# Shaping a nanobody against a Micromonospora DUF3168 protein

The starting design is a 113-residue nanobody that rests against its target, a DUF3168 domain-containing protein from Micromonospora, using its framework as well as its three CDR loops. All structures and binding changes described here come from computer prediction, with no laboratory measurement.

Target sequence: MIVAAFVDAERAVADWVNSLDGSLVGVGHPLAKGAHLTALRGAASACYALISLLPGSVALGPENPDHRARISASIYGPTKEAATAAAVAYANALLTLDGRRQPMGQAVICLVVDPDSISGPSWAPEPTGPRLLVDADFYLRAA

Starting nanobody: QVQLQESGGGLVQAGGSLRLSCAASGNDFSTDDYGWYRQAPGKEREFVAAIYYLDNIKYADSVKGRFTISRDNAKNTVYLQMNSLKPEDTAVYYCASGYGEYWGQGTQVTVSS

Co-folded model of the target and the binder:
């Protein structure tokens, strides 16, 4: 019997961002974000991706080990140009997740990002500064 | 409870080097994320560098190429090698774990021109 197991998708995707080349910093799980995010905003030229699990994420059934995780990445930077470049880099990195089983953080395997699910990069600034959104569905399983 | 202790700060001339150490105790060192942060007088604390689980590393652009973060799991210690120091690098440097959940007391770095 195959037993489906949920995974910490926010942590897994943030770890994956932190494994990518370049300066984009992945930030997951909200418990650790406060002071780290404040310090990222204080650093010159820092860009970061705040990874959130959206509603509509589902286990695909008790005999299917895979989960669809709907992930929103909020991509921040000190300028619109920097945040846009980071968001484009993130979107292009999503396209490299091609259905071959790939490690994504500790104890998670990414099977694929559904390319039809990719939304953005979309300009969505906040009062605190530049932000773009990139959303995508990751198909993940416990390793 | 994680406890963090920084050391290795001091006064150095511009262009010089220092190595900061952060000794960690309490939690499982090898599975945690660690970062270096700094705060100059009158400024907000800023991110400098982080080393994540699986040894993925990120740097602030202002220090990339000059600073190197590393860790030694056998000694439960995180390091920041700082080369080509500039007066703008003058600050109290803090080690933190758990995305800033736990902080050390800080060590002063002063770079004179």

Numbering is sequential along each chain and follows no antibody scheme. In the framework, Tyr37, Glu46, Phe47 and Trp103 cover parts of the target from Ala35 to Ala43. CDR1 supplies a salt bridge from Asp33 to target Arg11. CDR2 lies against target Asn18, the residues after it and Gln106, while Tyr99 of CDR3 leans on target His36.

## The three loops around target Arg11 and His36

What happens with L54N/Y99P, in CDR2 and CDR3?

The pair is disfavored by the calculation relative to the starting design, which remains the baseline, the best design so far. There, Leu54 grazes target Gly105 and Tyr99 meets target His36, but the variant cannot be placed reliably. Proline removes the aromatic ring and restricts the backbone, which may matter, although either substitution could be responsible.

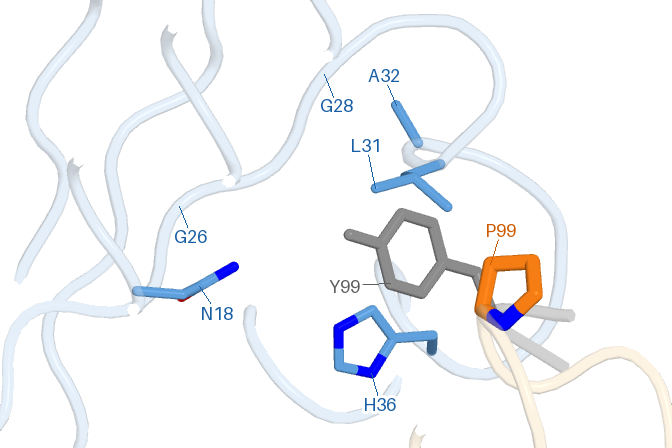
Y99P near target Leu31, Ala32 and His36, with the old side chain gray, the new one orange and target residues blue. Only one of the repeated predictions is pictured each time, with dashes for its possible hydrogen bonds; the text follows the consensus of the predictions, so the two can differ.

How does D33G fare in CDR1?

It is predicted to bind more weakly. Glycine has no carboxylate to pair with target Arg11, and the variant's position on the target is uncertain. The lost salt bridge is the likely cost, perhaps along with a looser loop.

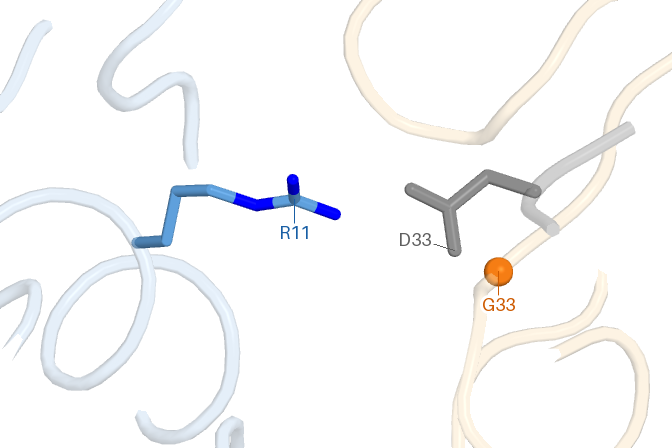
D33G beside target Arg11.

What does Y99F do in CDR3?

The prediction is about the same, and the baseline keeps tyrosine. Without its hydroxyl, the ring trades contact with target His36 for Arg11 and Leu31. The hydroxyl seems dispensable in this design, possibly because the ring finds other partners.

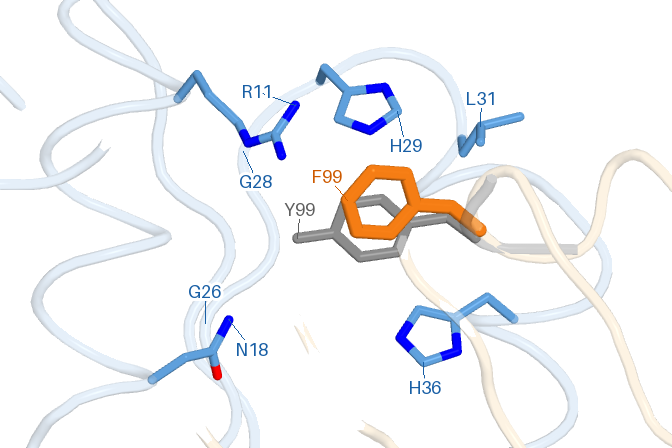
Y99F among target Arg11, Leu31 and His36.

And the combination L54S/Y99I?

The calculation disfavors it. Serine shortens the side chain near target Gly105, isoleucine replaces the flat ring on target His36, and no dependable arrangement emerges. A preference for a large aromatic ring at binder position 99 would fit, but both trials that remove the ring also change Leu54.

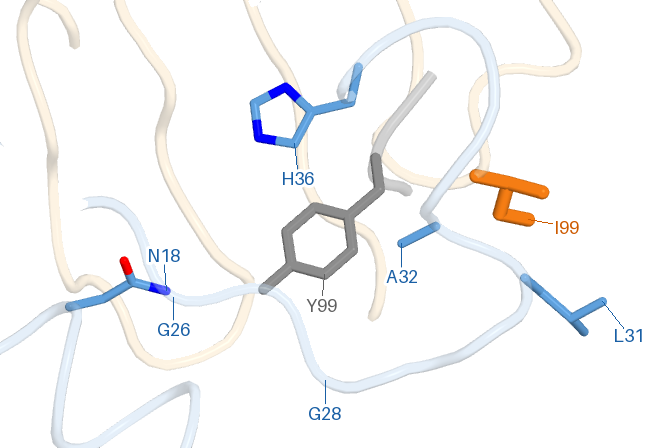
Y99I near target Leu31, Ala32 and His36.

Does G100S, next along CDR3, make a difference?

Predicted binding is essentially unchanged, so glycine stays. Gly100 brushes target Ala32 and Ala35, while serine brushes only Ala35. Elsewhere, binder Tyr53 gains contact with target Arg11, and binder Leu54 with target Gly105 and Gln106, while binder Phe47 and Tyr99 lose their packing on target Ala39 and His36, respectively. These shifts may cancel out.

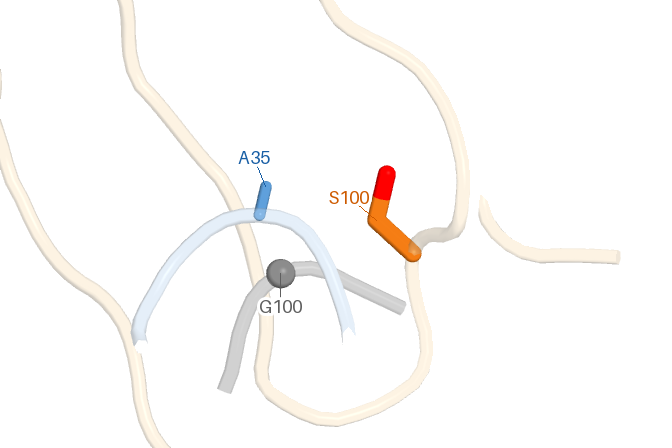
G100S beside target Ala35.

What comes of Y52E/Y99F?

This variant is predicted to bind far more weakly. In the baseline, Tyr52 of CDR2 rests on target Asn18 and Tyr99 on target His36; the variant has no trustworthy placement. Since Y99F alone changes little, suspicion falls on Y52E, which replaces a broad ring with a flexible, negatively charged side chain.

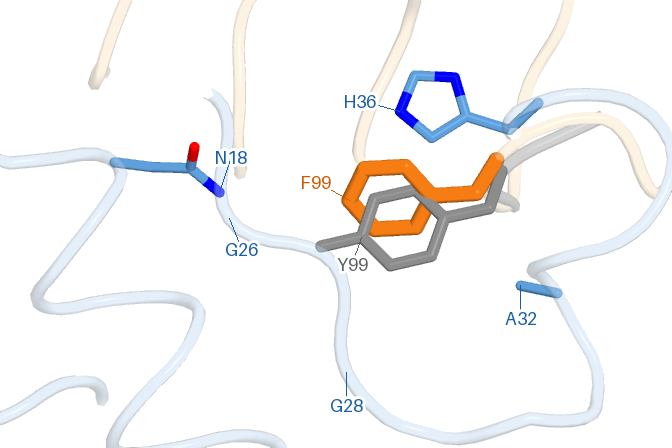
Y99F near target Ala32 and His36, with the variant laid onto the earlier design's pose.

How does G100M compare with the baseline?

Weaker binding is predicted. A long side chain arrives where glycine only skims target Ala32 and Ala35, and the modelled complex becomes uncertain. As serine is tolerated, limited room is a plausible explanation.

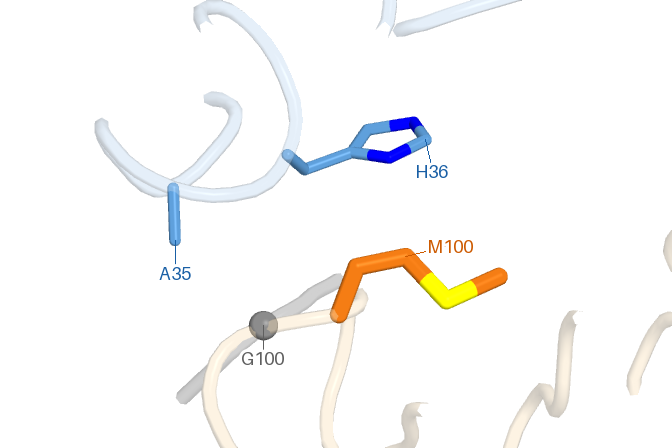
G100M beside target Ala35 and His36.

## CDR2 and the surface around target Asp15 and Asn18

What follows from Y53R/L54Y?

The pair is strongly favored by the calculation and becomes the baseline. Where Tyr53 lay against target Gln106, Arg53 forms a salt bridge with target Asp15 and also packs against target Arg11. Two arginines share a positive charge, but their flat ends can lie together, especially with an acid nearby.

Tyr54 replaces leucine's faint touch on target Gly105 with packing against Asp15, Gly105 and Gln106, plus a hydrogen bond to the Gln106 backbone. Both substitutions add plausible interactions, and this trial cannot divide the credit.

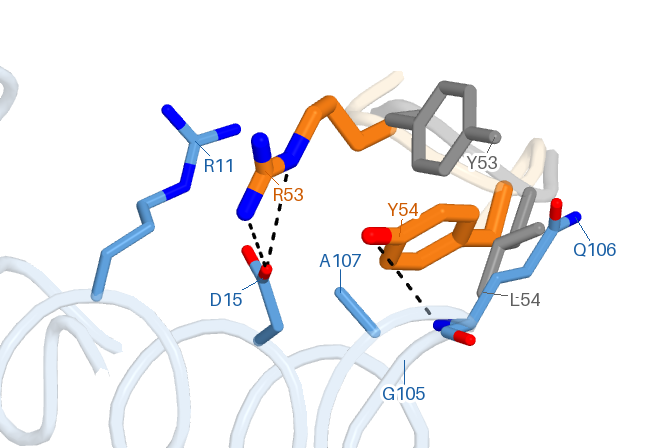
Y53R/L54Y among target Arg11, Asp15, Gly105 and Gln106.

From this baseline, what does R53W/G100V do?

It is predicted to bind much more weakly, with no reliable placement. Tryptophan cannot reproduce the salt bridge from Arg53 to target Asp15, and valine adds branched bulk where Gly100 lightly meets target Ala35 and His36. Either or both could explain the drop.

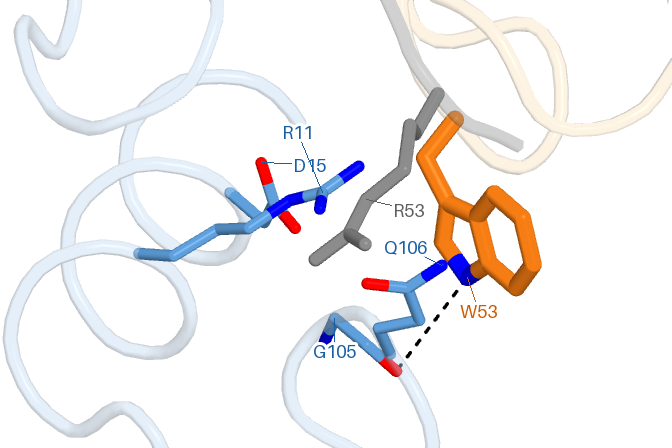
R53W near target Arg11, Asp15 and Gln106.

What about exchanging aromatic rings with Y52W?

The calculation heavily disfavors the exchange. In this baseline, Tyr52 both rests on target Asn18 and hydrogen-bonds to target His36. The variant's contacts cannot be read with confidence, but tryptophan is larger and lacks the hydroxyl. Together with the glutamate trial, this suggests that the site suits tyrosine's particular shape and polar tip.

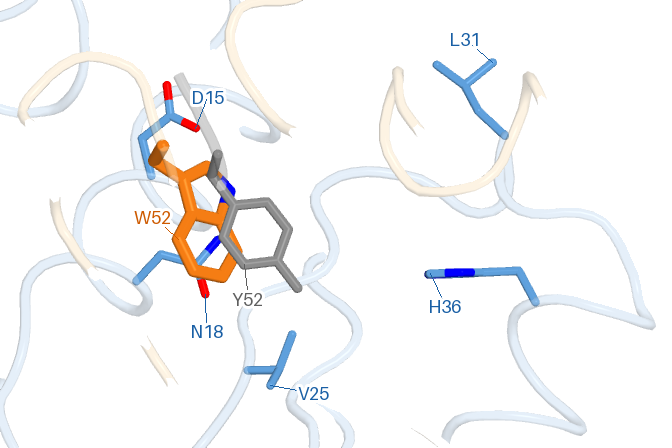
Y52W among target Asp15, Asn18 and His36.

Where does D32W/N56L lead?

It leads to far weaker predicted binding and an unsettled complex. Asp32 in CDR1 has no consistent target contact, whereas Asn56 in CDR2 sits against target Asn18 and Ser19. Leucine may suit that polar patch poorly, or tryptophan may disturb CDR1; the trial does not distinguish them.

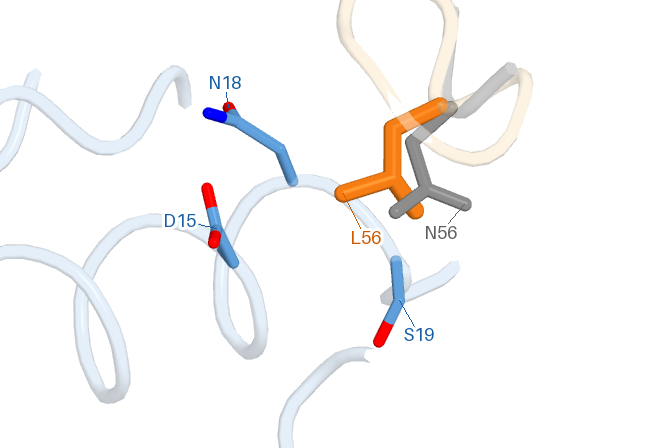
N56L near target Asn18 and Ser19, with the variant superimposed on the earlier design's pose.

How does K58N/Y59M turn out?

This pair is strongly disfavored by the calculation. Lys58 lies along target Asn18, Leu24 and Val25 and hydrogen-bonds to the backbone of target Leu20, Gly22 and Leu24, while binder Tyr59 only grazes target Ser23. The variant finds no convincing position. Lysine's charged tip can serve several backbone carbonyls at once, which the shorter, neutral asparagine probably cannot, though Y59M may contribute too.

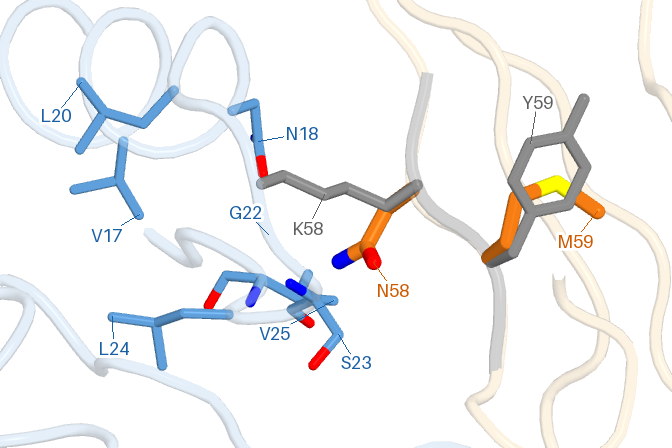
K58N/Y59M by target Leu20, Gly22, Ser23 and Leu24, with the variant laid onto the earlier design's pose.

## CDR1 and the neighborhood of target Arg11

What is the effect of D32G/D33S?

Much weaker binding is predicted, and the variant's placement is doubtful. Binder Asp32 has no steady partner on the target, but Asp33 pairs with target Arg11. Serine, like glycine earlier, lacks the charge for that bridge, which is a likely cause. An added effect of D32G cannot be excluded.

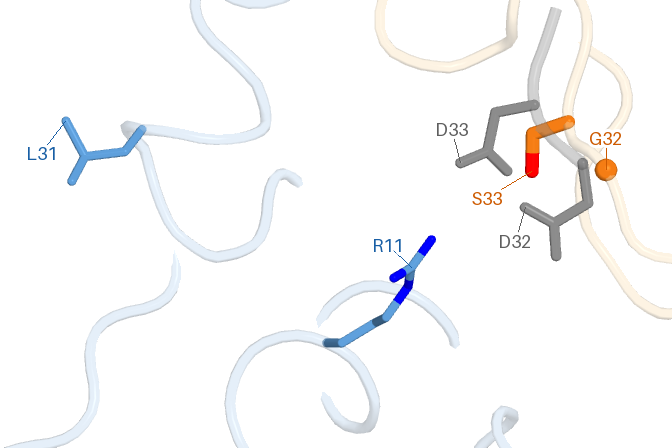
D32G/D33S near target Arg11 and Leu31.

What does R53T, in CDR2, do on its own?

It is predicted to bind more weakly than the baseline. Threonine loses the salt bridge to target Asp15 and scarcely reaches target Arg11. Because binder Tyr54 is still present, this suggests that arginine's length and charge make a contribution of their own.

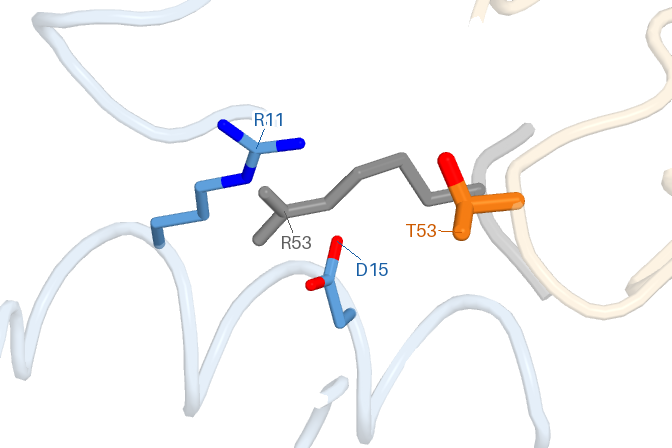
R53T beside target Arg11 and Asp15.

How does S30G in CDR1 fare?

The calculation favors it, and it joins Y53R/L54Y in the baseline. Neither serine nor glycine makes lasting contact with the target here. Elsewhere, binder Glu46 gains packing on target Gly42 and binder Tyr99 loses it on target Leu31. These contacts do not explain the gain, though glycine may let the loop adjust.

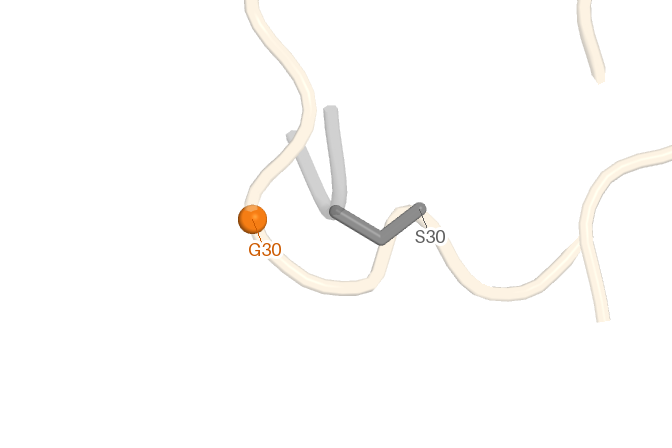
S30G, with the old binder laid onto the new pose and no target residue close enough to draw.

## CDR3 and target His29, Ala32 and His36

What happens with Y99H?

It is strongly disfavored by the calculation. Tyr99 now packs against target His29, Ala32 and His36, whereas histidine makes only glancing contact with target Leu31. Given that phenylalanine is tolerated in the starting design, histidine's smaller, more polar ring is a likelier cause than the missing hydroxyl.

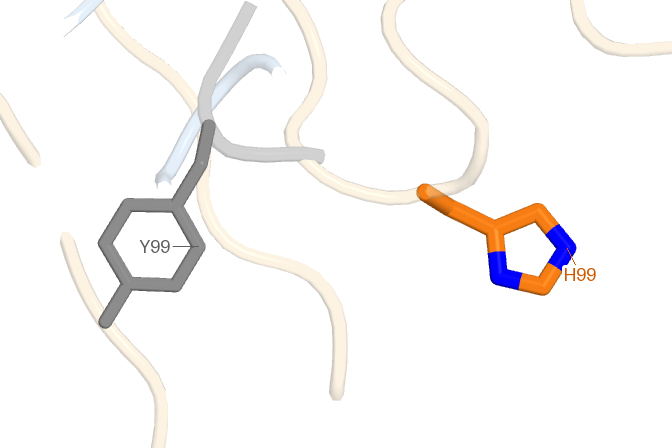
Y99H, with the old binder laid onto the new pose and no target residue within drawing range.

## The whole interface

The best design overall carries S30G/Y53R/L54Y. It is predicted to bind far more tightly than the starting design, with moderate confidence in the modelled interface.

Final nanobody: QVQLQESGGGLVQAGGSLRLSCAASGNDFGTDDYGWYRQAPGKEREFVAAIYRYDNIKYADSVKGRFTISRDNAKNTVYLQMNSLKPEDTAVYYCASGYGEYWGQGTQVTVSS

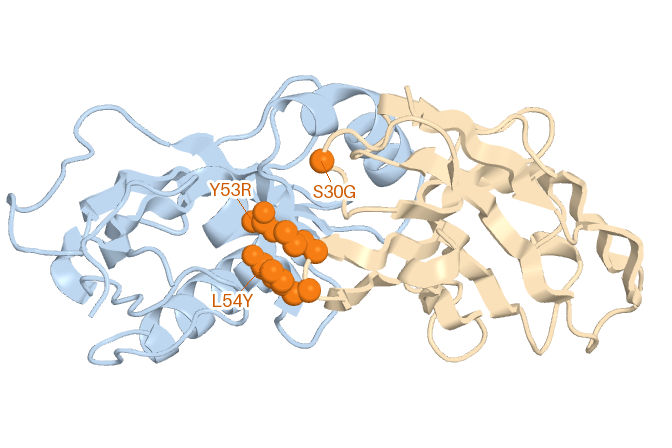
The final complex, with the target pale blue, the binder pale orange and the side chains that differ from the start as orange spheres.

What does this target want from a binder?

The predictions favor complementary charges facing its helix: binder Asp33 for target Arg11, and binder Arg53 for target Asp15. In CDR2 they also favor Tyr52 between target Asn18 and His36, a long, positive Lys58 reaching the target's loop backbone, and, in company with Arg53, Tyr54 by target Gly105. Polar Asn56 appears worth keeping, though the evidence for it and for Lys58 comes from paired substitutions.

Elsewhere on the binder, the calculation prefers a large aromatic ring at 99, a small residue at 100 and glycine at 30. The framework contacts go untested but are present in both the starting and final designs, including the hydrogen bond from Tyr37 to target His36 and the packing of Phe47 on target His36, Ala39 and Leu40.

The predictions argue against removing the charges at binder positions 33, 53 and probably 58, replacing Tyr52 with an acid or a larger ring, putting histidine at 99, or adding bulk at 100.